Client: The target is the MIP18 family-like domain-containing protein from Eremococcus coleocola: MEEKEYGIVWKDRAVSLREDFVNQLYRVIDPELGIDIVNLGLVYEIGLDDKGLCTMLMTLTTPGCPLVDYLENDIRYVLSEIDEIEALDFQLTFQPMWTMDRISRFGKIALGVAD

The starting design is an 82-residue minibinder: SARYAFNELKLLIMIYTKAKEYYRDSIRELRDMIRSGRYSREELRRAAHMVRAQAANVKNLKRQVVAAYRRWVAAVEAEARQ

Folding the sequences together gives this model.
């Protein structure tokens, strides 16, 4: 099963848990722009299979950022609150490349772009 | 509005500038890794892959900066005709 919400493609068991995921991921702040990774549009896909393997596919606005390891550690920390997750397969991709239209309206307000 | 378009342009320029800095640093690091002779073929391949991804992203962000600049100019011209 697959749905799209929050700019994220949700797969399998993650569909029914989207609010639990998003509530945790709002706590993860991009160190370059200072807003959460959901409103910044960095998360492309989240899946959760029958065995509790969570696959998270995301990007960065600037590949090569030296703080990416801290970002991954923050993600692992906040997702530990979701009991259904037995393991996390964190995948970083630049296909497709991030574009600014992925920033939510709320994110643009927080960044001082929109009123 | 012209203000909104300008703010988008400013944000993209900041991100683009950071991406160019990281790209320059990664090129220098890759050159140092090669010169040192202390890194495996696999380690060098991974570093080169990241440099290629960064080069592609610099181009991606430059396209977005150019597009944002054009939107800003169009918005300024539209407001001047009011």

Where does it sit?

Consultant: Mostly on the target's loops, around Glu32 and Leu33, Thr61 to Gly64, Phe94 to Thr99, and Gly112 to Asp115, along with the helical Met100. The binder's first helix reaches from target Val113 to Thr62, and its second lies against target Pro63, Met97 and Trp98. All structures and effects here are computed predictions for the interface, not measurements.

Client: What does N7Y do?

Consultant: Computed binding is essentially unchanged. In the first helix, binder Asn7 rests against target Val113, and the larger tyrosine simply does the same. The starting design remains the reference, the best so far, on which each variant is built.

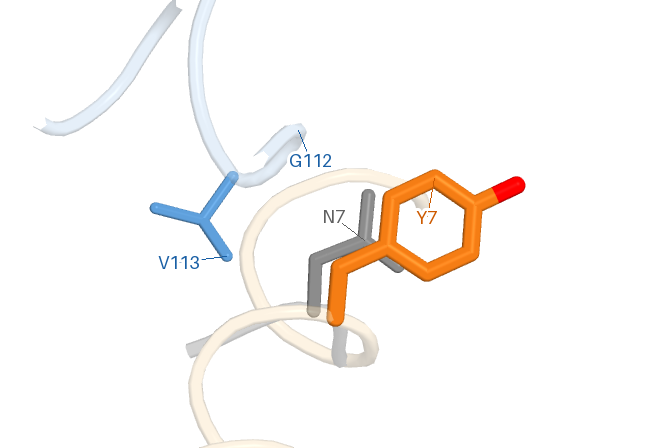
N7Y near target Gly112 and Val113, with the old side chain gray, the new one orange and target residues blue. In every panel, a dashed line is a polar contact in that particular model; the text follows the consensus of the predictions, so the two can differ.

Client: And Y4Q?

Consultant: The predicted effect is neutral, so the reference stays. Binder Tyr4 hydrogen-bonds to target Lys108 and lies against Val113 and Ala114. Glutamine keeps only the Ala114 contact, which suggests the others contribute little.

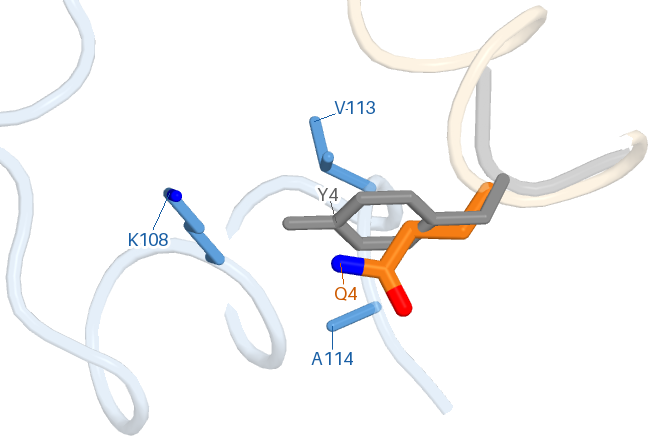
Y4Q with target Lys108, Val113 and Ala114.

Client: What about Q64V, in the second helix?

Consultant: Computed binding goes down. Binder Gln64 hydrogen-bonds to the backbone of target Trp98 and Met100 and leans on Thr99. Valine, short and lacking an amide, makes no lasting contact, so the missing bonds are the likely cost.

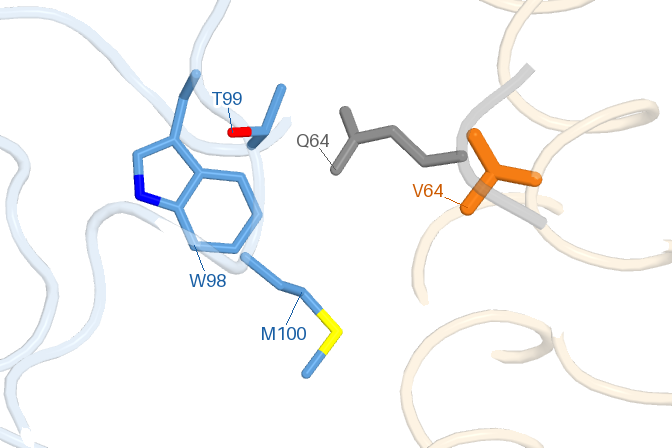
Q64V with target Trp98, Thr99 and Met100.

Client: How does E8A fare?

Consultant: The predicted effect is positive, and this variant becomes the reference. Binder Glu8 forms a salt bridge with target Lys108, but also lies against the nonpolar Met100 and Val113. Alanine gives up the bridge and keeps both neighbours. That greasy patch probably suits a methyl group better than a charge, which is costly to shield from water.

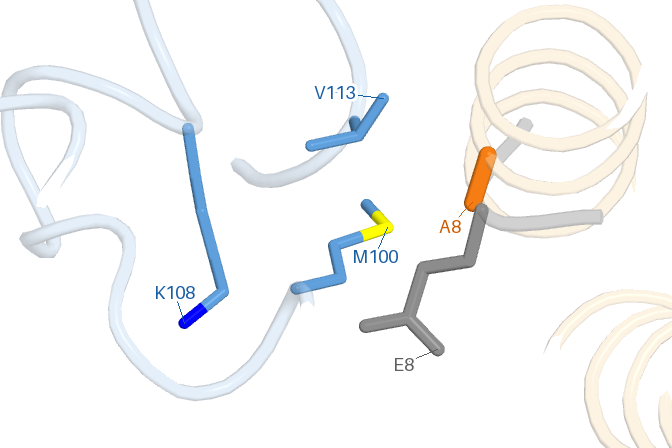
E8A with target Met100, Lys108 and Val113.

Client: What happens with A8G/L11R/L61H?

Consultant: Computed binding goes down sharply, and the binder cannot be placed reliably. In the reference, binder Ala8 meets target Met100 and Val113, binder Leu11 meets Leu33, and binder Leu61 grazes Thr61. Glycine may loosen the helix, and arginine brings charge to a nonpolar spot, but no single change can be blamed.

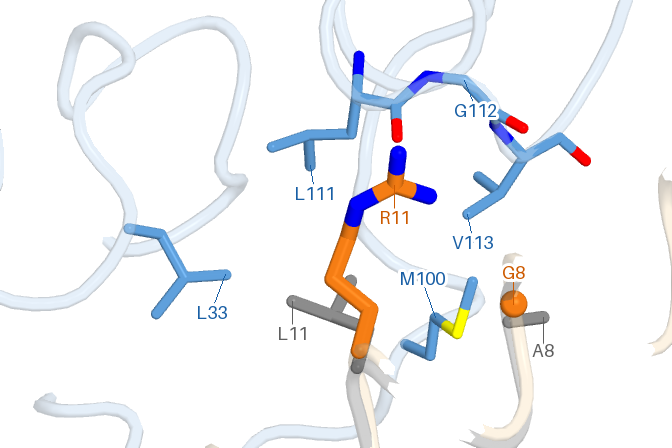
L11R and A8G laid onto the reference pose, with target Leu33, Met100, Leu111 and Val113.

Client: And Q64F?

Consultant: The predicted effect is strongly negative, leaving no dependable binding arrangement. Phenylalanine cannot make glutamine's hydrogen bonds to the backbone of target Trp98 and Met100. With both a small and a large nonpolar replacement losing, the amide looks like the important feature.

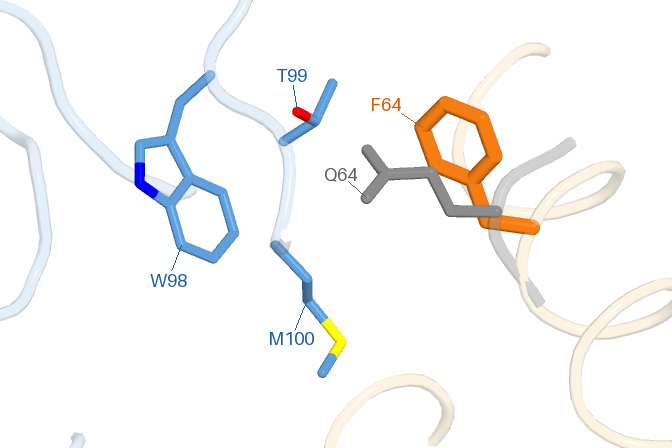
Q64F with target Trp98, Thr99 and Met100.

Client: What does N57H do?

Consultant: It sends computed binding far down. Binder Asn57, in the second helix, hydrogen-bonds to the backbone of target Thr61 and touches Pro63. Histidine keeps both and adds Met97, while binder Gln54 loses its packing against Pro63. The ring may crowd a tight spot, but the contacts do not explain so large a drop.

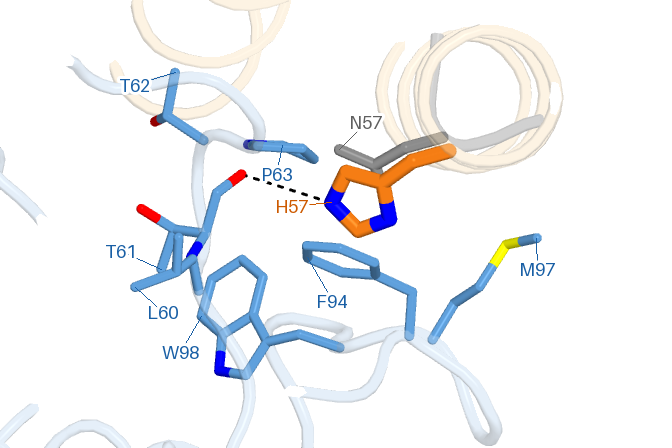
N57H with target Thr61, Pro63, Met97 and their neighbours.

Client: How about Y4F/A19Q/M50Q?

Consultant: Together their predicted effect is negative. Binder Phe4 keeps tyrosine's contacts from target Gly112 to Asp115. Where binder Ala19 touches target Thr62, glutamine bonds to the backbone of Leu60 and Thr61. However, replacing binder Met50 forfeits its packing against target Pro63 and Phe94, and target Glu32 loses its polar links to binder Lys18 and Tyr22. The losses apparently outweigh the new bonds.

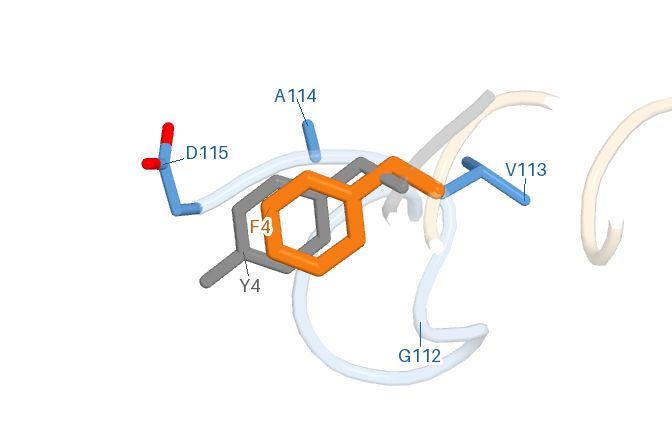
Y4F with target Gly112, Val113, Ala114 and Asp115.

Client: And Y4L/M14R?

Consultant: Computed binding goes up, and both changes join E8A in the reference. Binder Leu4 covers just target Val113 and Ala114, a nonpolar pair suited to leucine. Binder Arg14 only brushes target Glu32, as methionine does, and Leu33. Elsewhere, binder Leu11 gains target Leu111 and binder Tyr22 settles against Glu32, which loses its salt bridge to binder Lys18. These shifts do not reveal which change helps.

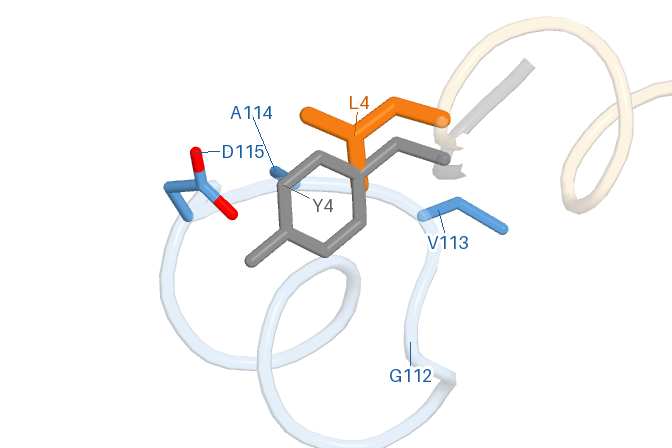
Y4L with target Gly112, Val113, Ala114 and Asp115.

Client: What about L12E/Y22R?

Consultant: That pair has a large negative predicted effect. Binder Glu12 touches target Met100 as leucine does, but sets a charge against a nonpolar side chain. Binder Arg22 stays on target Gly64, Cys65 and Pro66, trading tyrosine's hydrogen bond to Glu32 for one to Thr62. Binder Asn57 also loses its bond to target Thr61. Any of these could contribute.

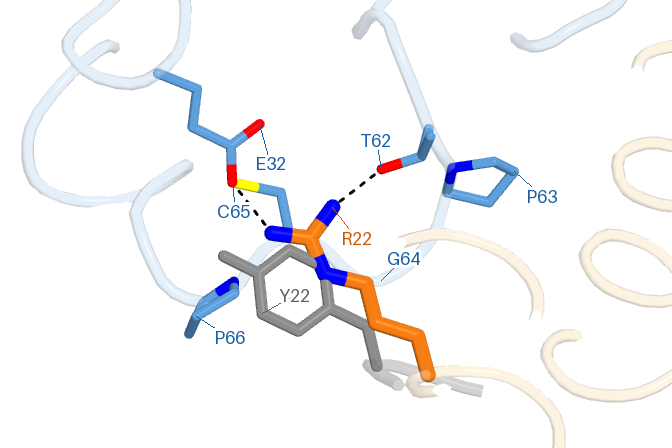
Y22R with target Glu32 and Thr62 through Pro66.

Client: How does L11F/Q54W/A56M fare?

Consultant: Computed binding goes down steeply. Binder Phe11 adds target Leu33 and Ile103 to leucine's Met100 and Leu111, and binder Met56 touches target Met97 as alanine does. Binder Trp54 spreads over target Leu60, Pro63 and Gly64 but lacks glutamine's bond to the Pro63 backbone, while binder Tyr22 loses several contacts. The added bulk may disturb the fit along this loop.

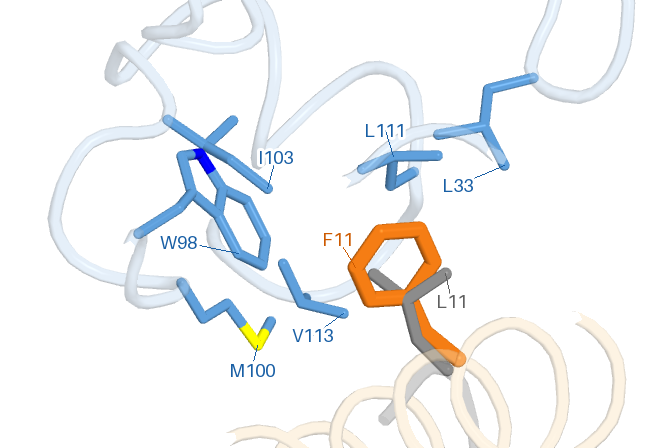
L11F with target Leu33, Met100, Ile103, Leu111 and their neighbours.

Client: What does A8E do at this stage?

Consultant: The predicted effect is negative. The restored glutamate touches target Met100 and Val113 just as alanine does, now without a salt bridge. This supports the idea that charge is unwelcome on that patch.

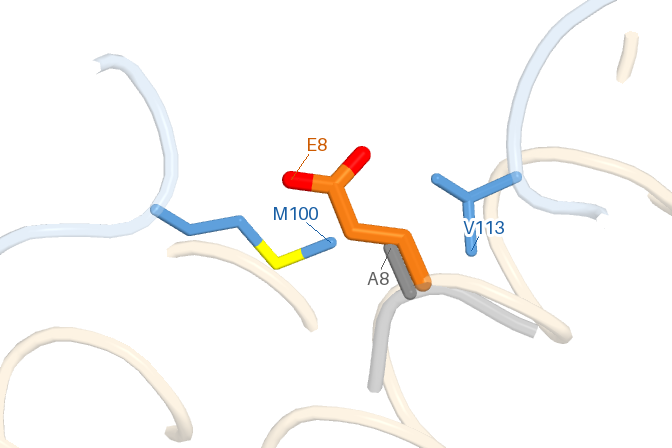
A8E with target Met100 and Val113.

Client: And A8L/Y22H/Q64S?

Consultant: Computed binding goes far down, with no trustworthy placement of the binder. Serine is probably too short for binder Gln64's bonds to the target backbone, leucine may crowd target Met100 and Val113, and histidine replaces a tyrosine bonded to target Glu32. Their separate effects cannot be read from this variant.

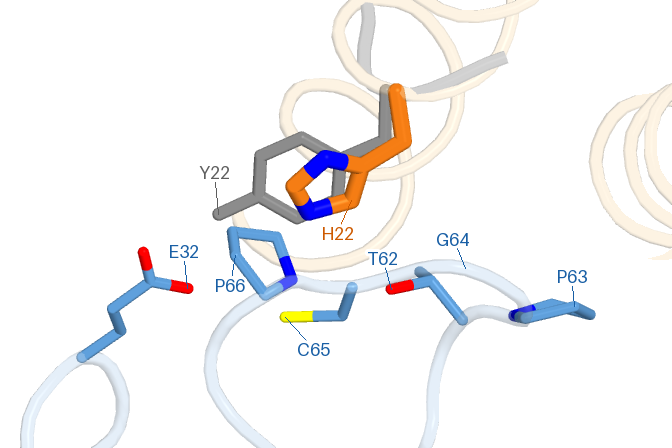
Y22H with target Glu32 and Thr62 through Pro66.

Client: What happens with N7L/Y22F?

Consultant: The predicted effect is heavily negative. In this reference, binder Asn7 hydrogen-bonds to the backbone of target Gly112, which leucine hardly reaches. Binder Phe22, lacking the hydroxyl, loses the hydrogen bond to target Glu32, and also leaves Gly64, Cys65 and Pro66. Each change removes a polar link, and either could matter.

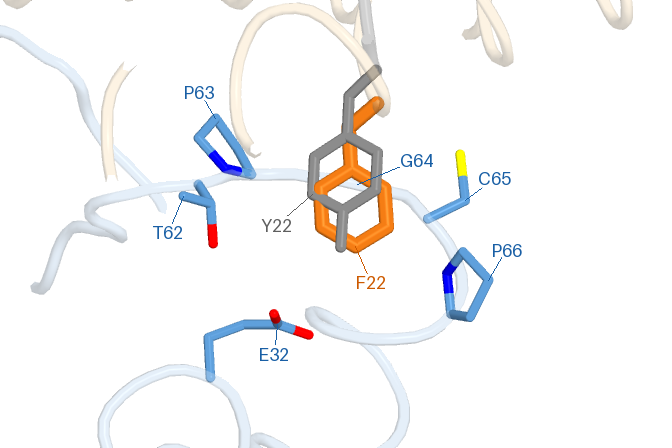
Y22F with target Glu32 and Thr62 through Pro66.

Client: How about A8Y/Y22F/N57R?

Consultant: Down goes computed binding, by a wide margin, and the complex is too uncertain to read contacts from. Plausibly, tyrosine is too large for binder Ala8's place against target Met100 and Val113, or arginine for binder Asn57's place beside target Thr61. Phenylalanine also cannot hydrogen-bond to target Glu32.

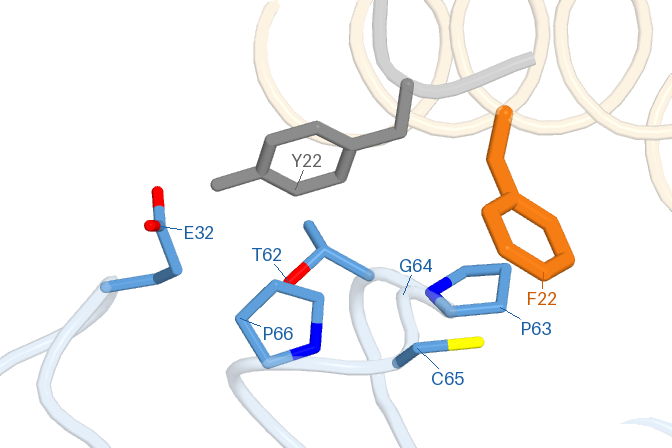
Y22F beside target Glu32 and the stretch from Thr62 to Pro66.

Client: And N7S/A8I/Y22Q?

Consultant: Their predicted effect is strongly negative. Binder Ser7 loses asparagine's bond to target Gly112, and binder Gln22 merely skims target Thr62 to Gly64, where tyrosine makes broad contact. Binder Ile8 keeps alanine's partners with more bulk. The first helix seems to lose its hold at both ends of the site.

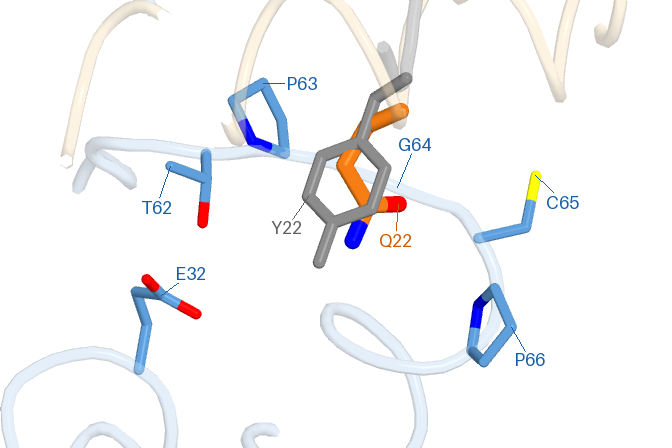
Y22Q with target Glu32 and Thr62 through Pro66.

Client: What about K18I/Y22H/A53I?

Consultant: Computed binding goes up, making this the reference. Binder Ile18 lies against target Glu32 and Thr62, which lysine only grazes. Binder His22 gives up tyrosine's wider contacts but hydrogen-bonds to the Thr62 backbone, and binder Ile53 offers target Phe94 more nonpolar surface than alanine. Binder Arg14 also gains a bond to the Glu32 backbone, and binder Leu61 reaches target Trp98. The credit belongs to the set, especially as Y22H also appears in a losing variant.

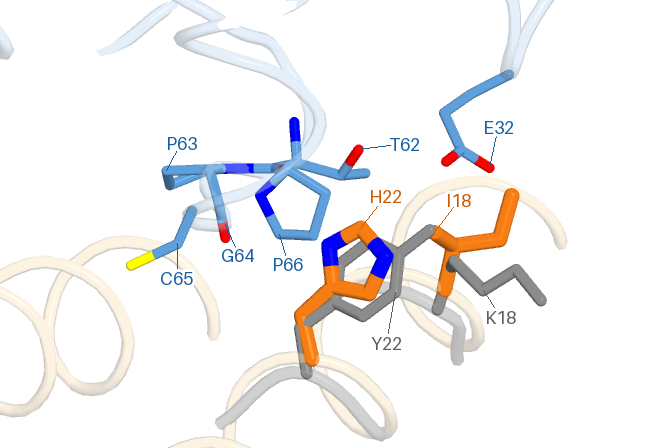
Y22H and K18I with target Glu32 and Thr62 through Pro66.

Client: Which design is best overall?

Consultant: That one, carrying Y4L/E8A/M14R/K18I/Y22H/A53I. Its computed binding is far above the start's, and its interface is confidently predicted. The sequence is: SARLAFNALKLLIRIYTIAKEHYRDSIRELRDMIRSGRYSREELRRAAHMVRIQAANVKNLKRQVVAAYRRWVAAVEAEARQ

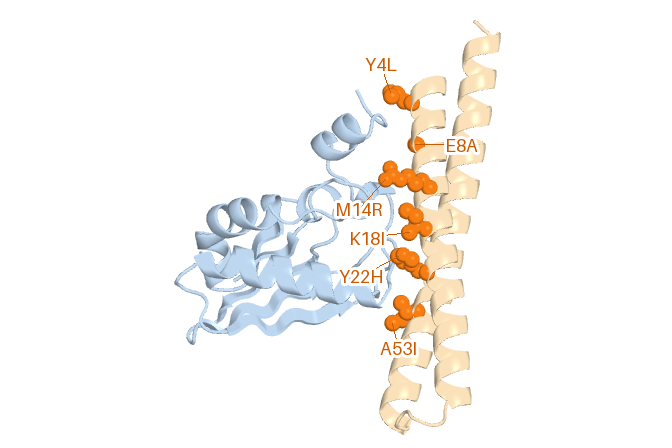
The whole final complex, with the target pale blue, the binder pale orange and side chains that differ from the start as orange spheres.

Client: So what does this target want from a binder?

Consultant: The predictions favor side chains that hydrogen-bond to its loop backbones. On the binder's second helix, the amides Gln54, Asn57, Asn60 and Gln64 do this, with single changes supporting Asn57 and Gln64 most directly. On the first helix, Asn7, Arg14 and His22 play that role.

Around those bonds, they favor modest nonpolar side chains: binder Leu4, Ala8, Leu11 and Leu12 over the target patch around Met100 and Val113, and binder Ile15, Ile18 and Ile53 against target Leu33, Thr62 and Phe94, respectively.

They argue against glutamate at binder position 8, histidine at 57 and nonpolar residues at 64. On weaker evidence from combined changes, they also disfavor charge at 11 or 12, extra bulk at 8 or 54, and side chains at 7 or 22 that make no hydrogen bond.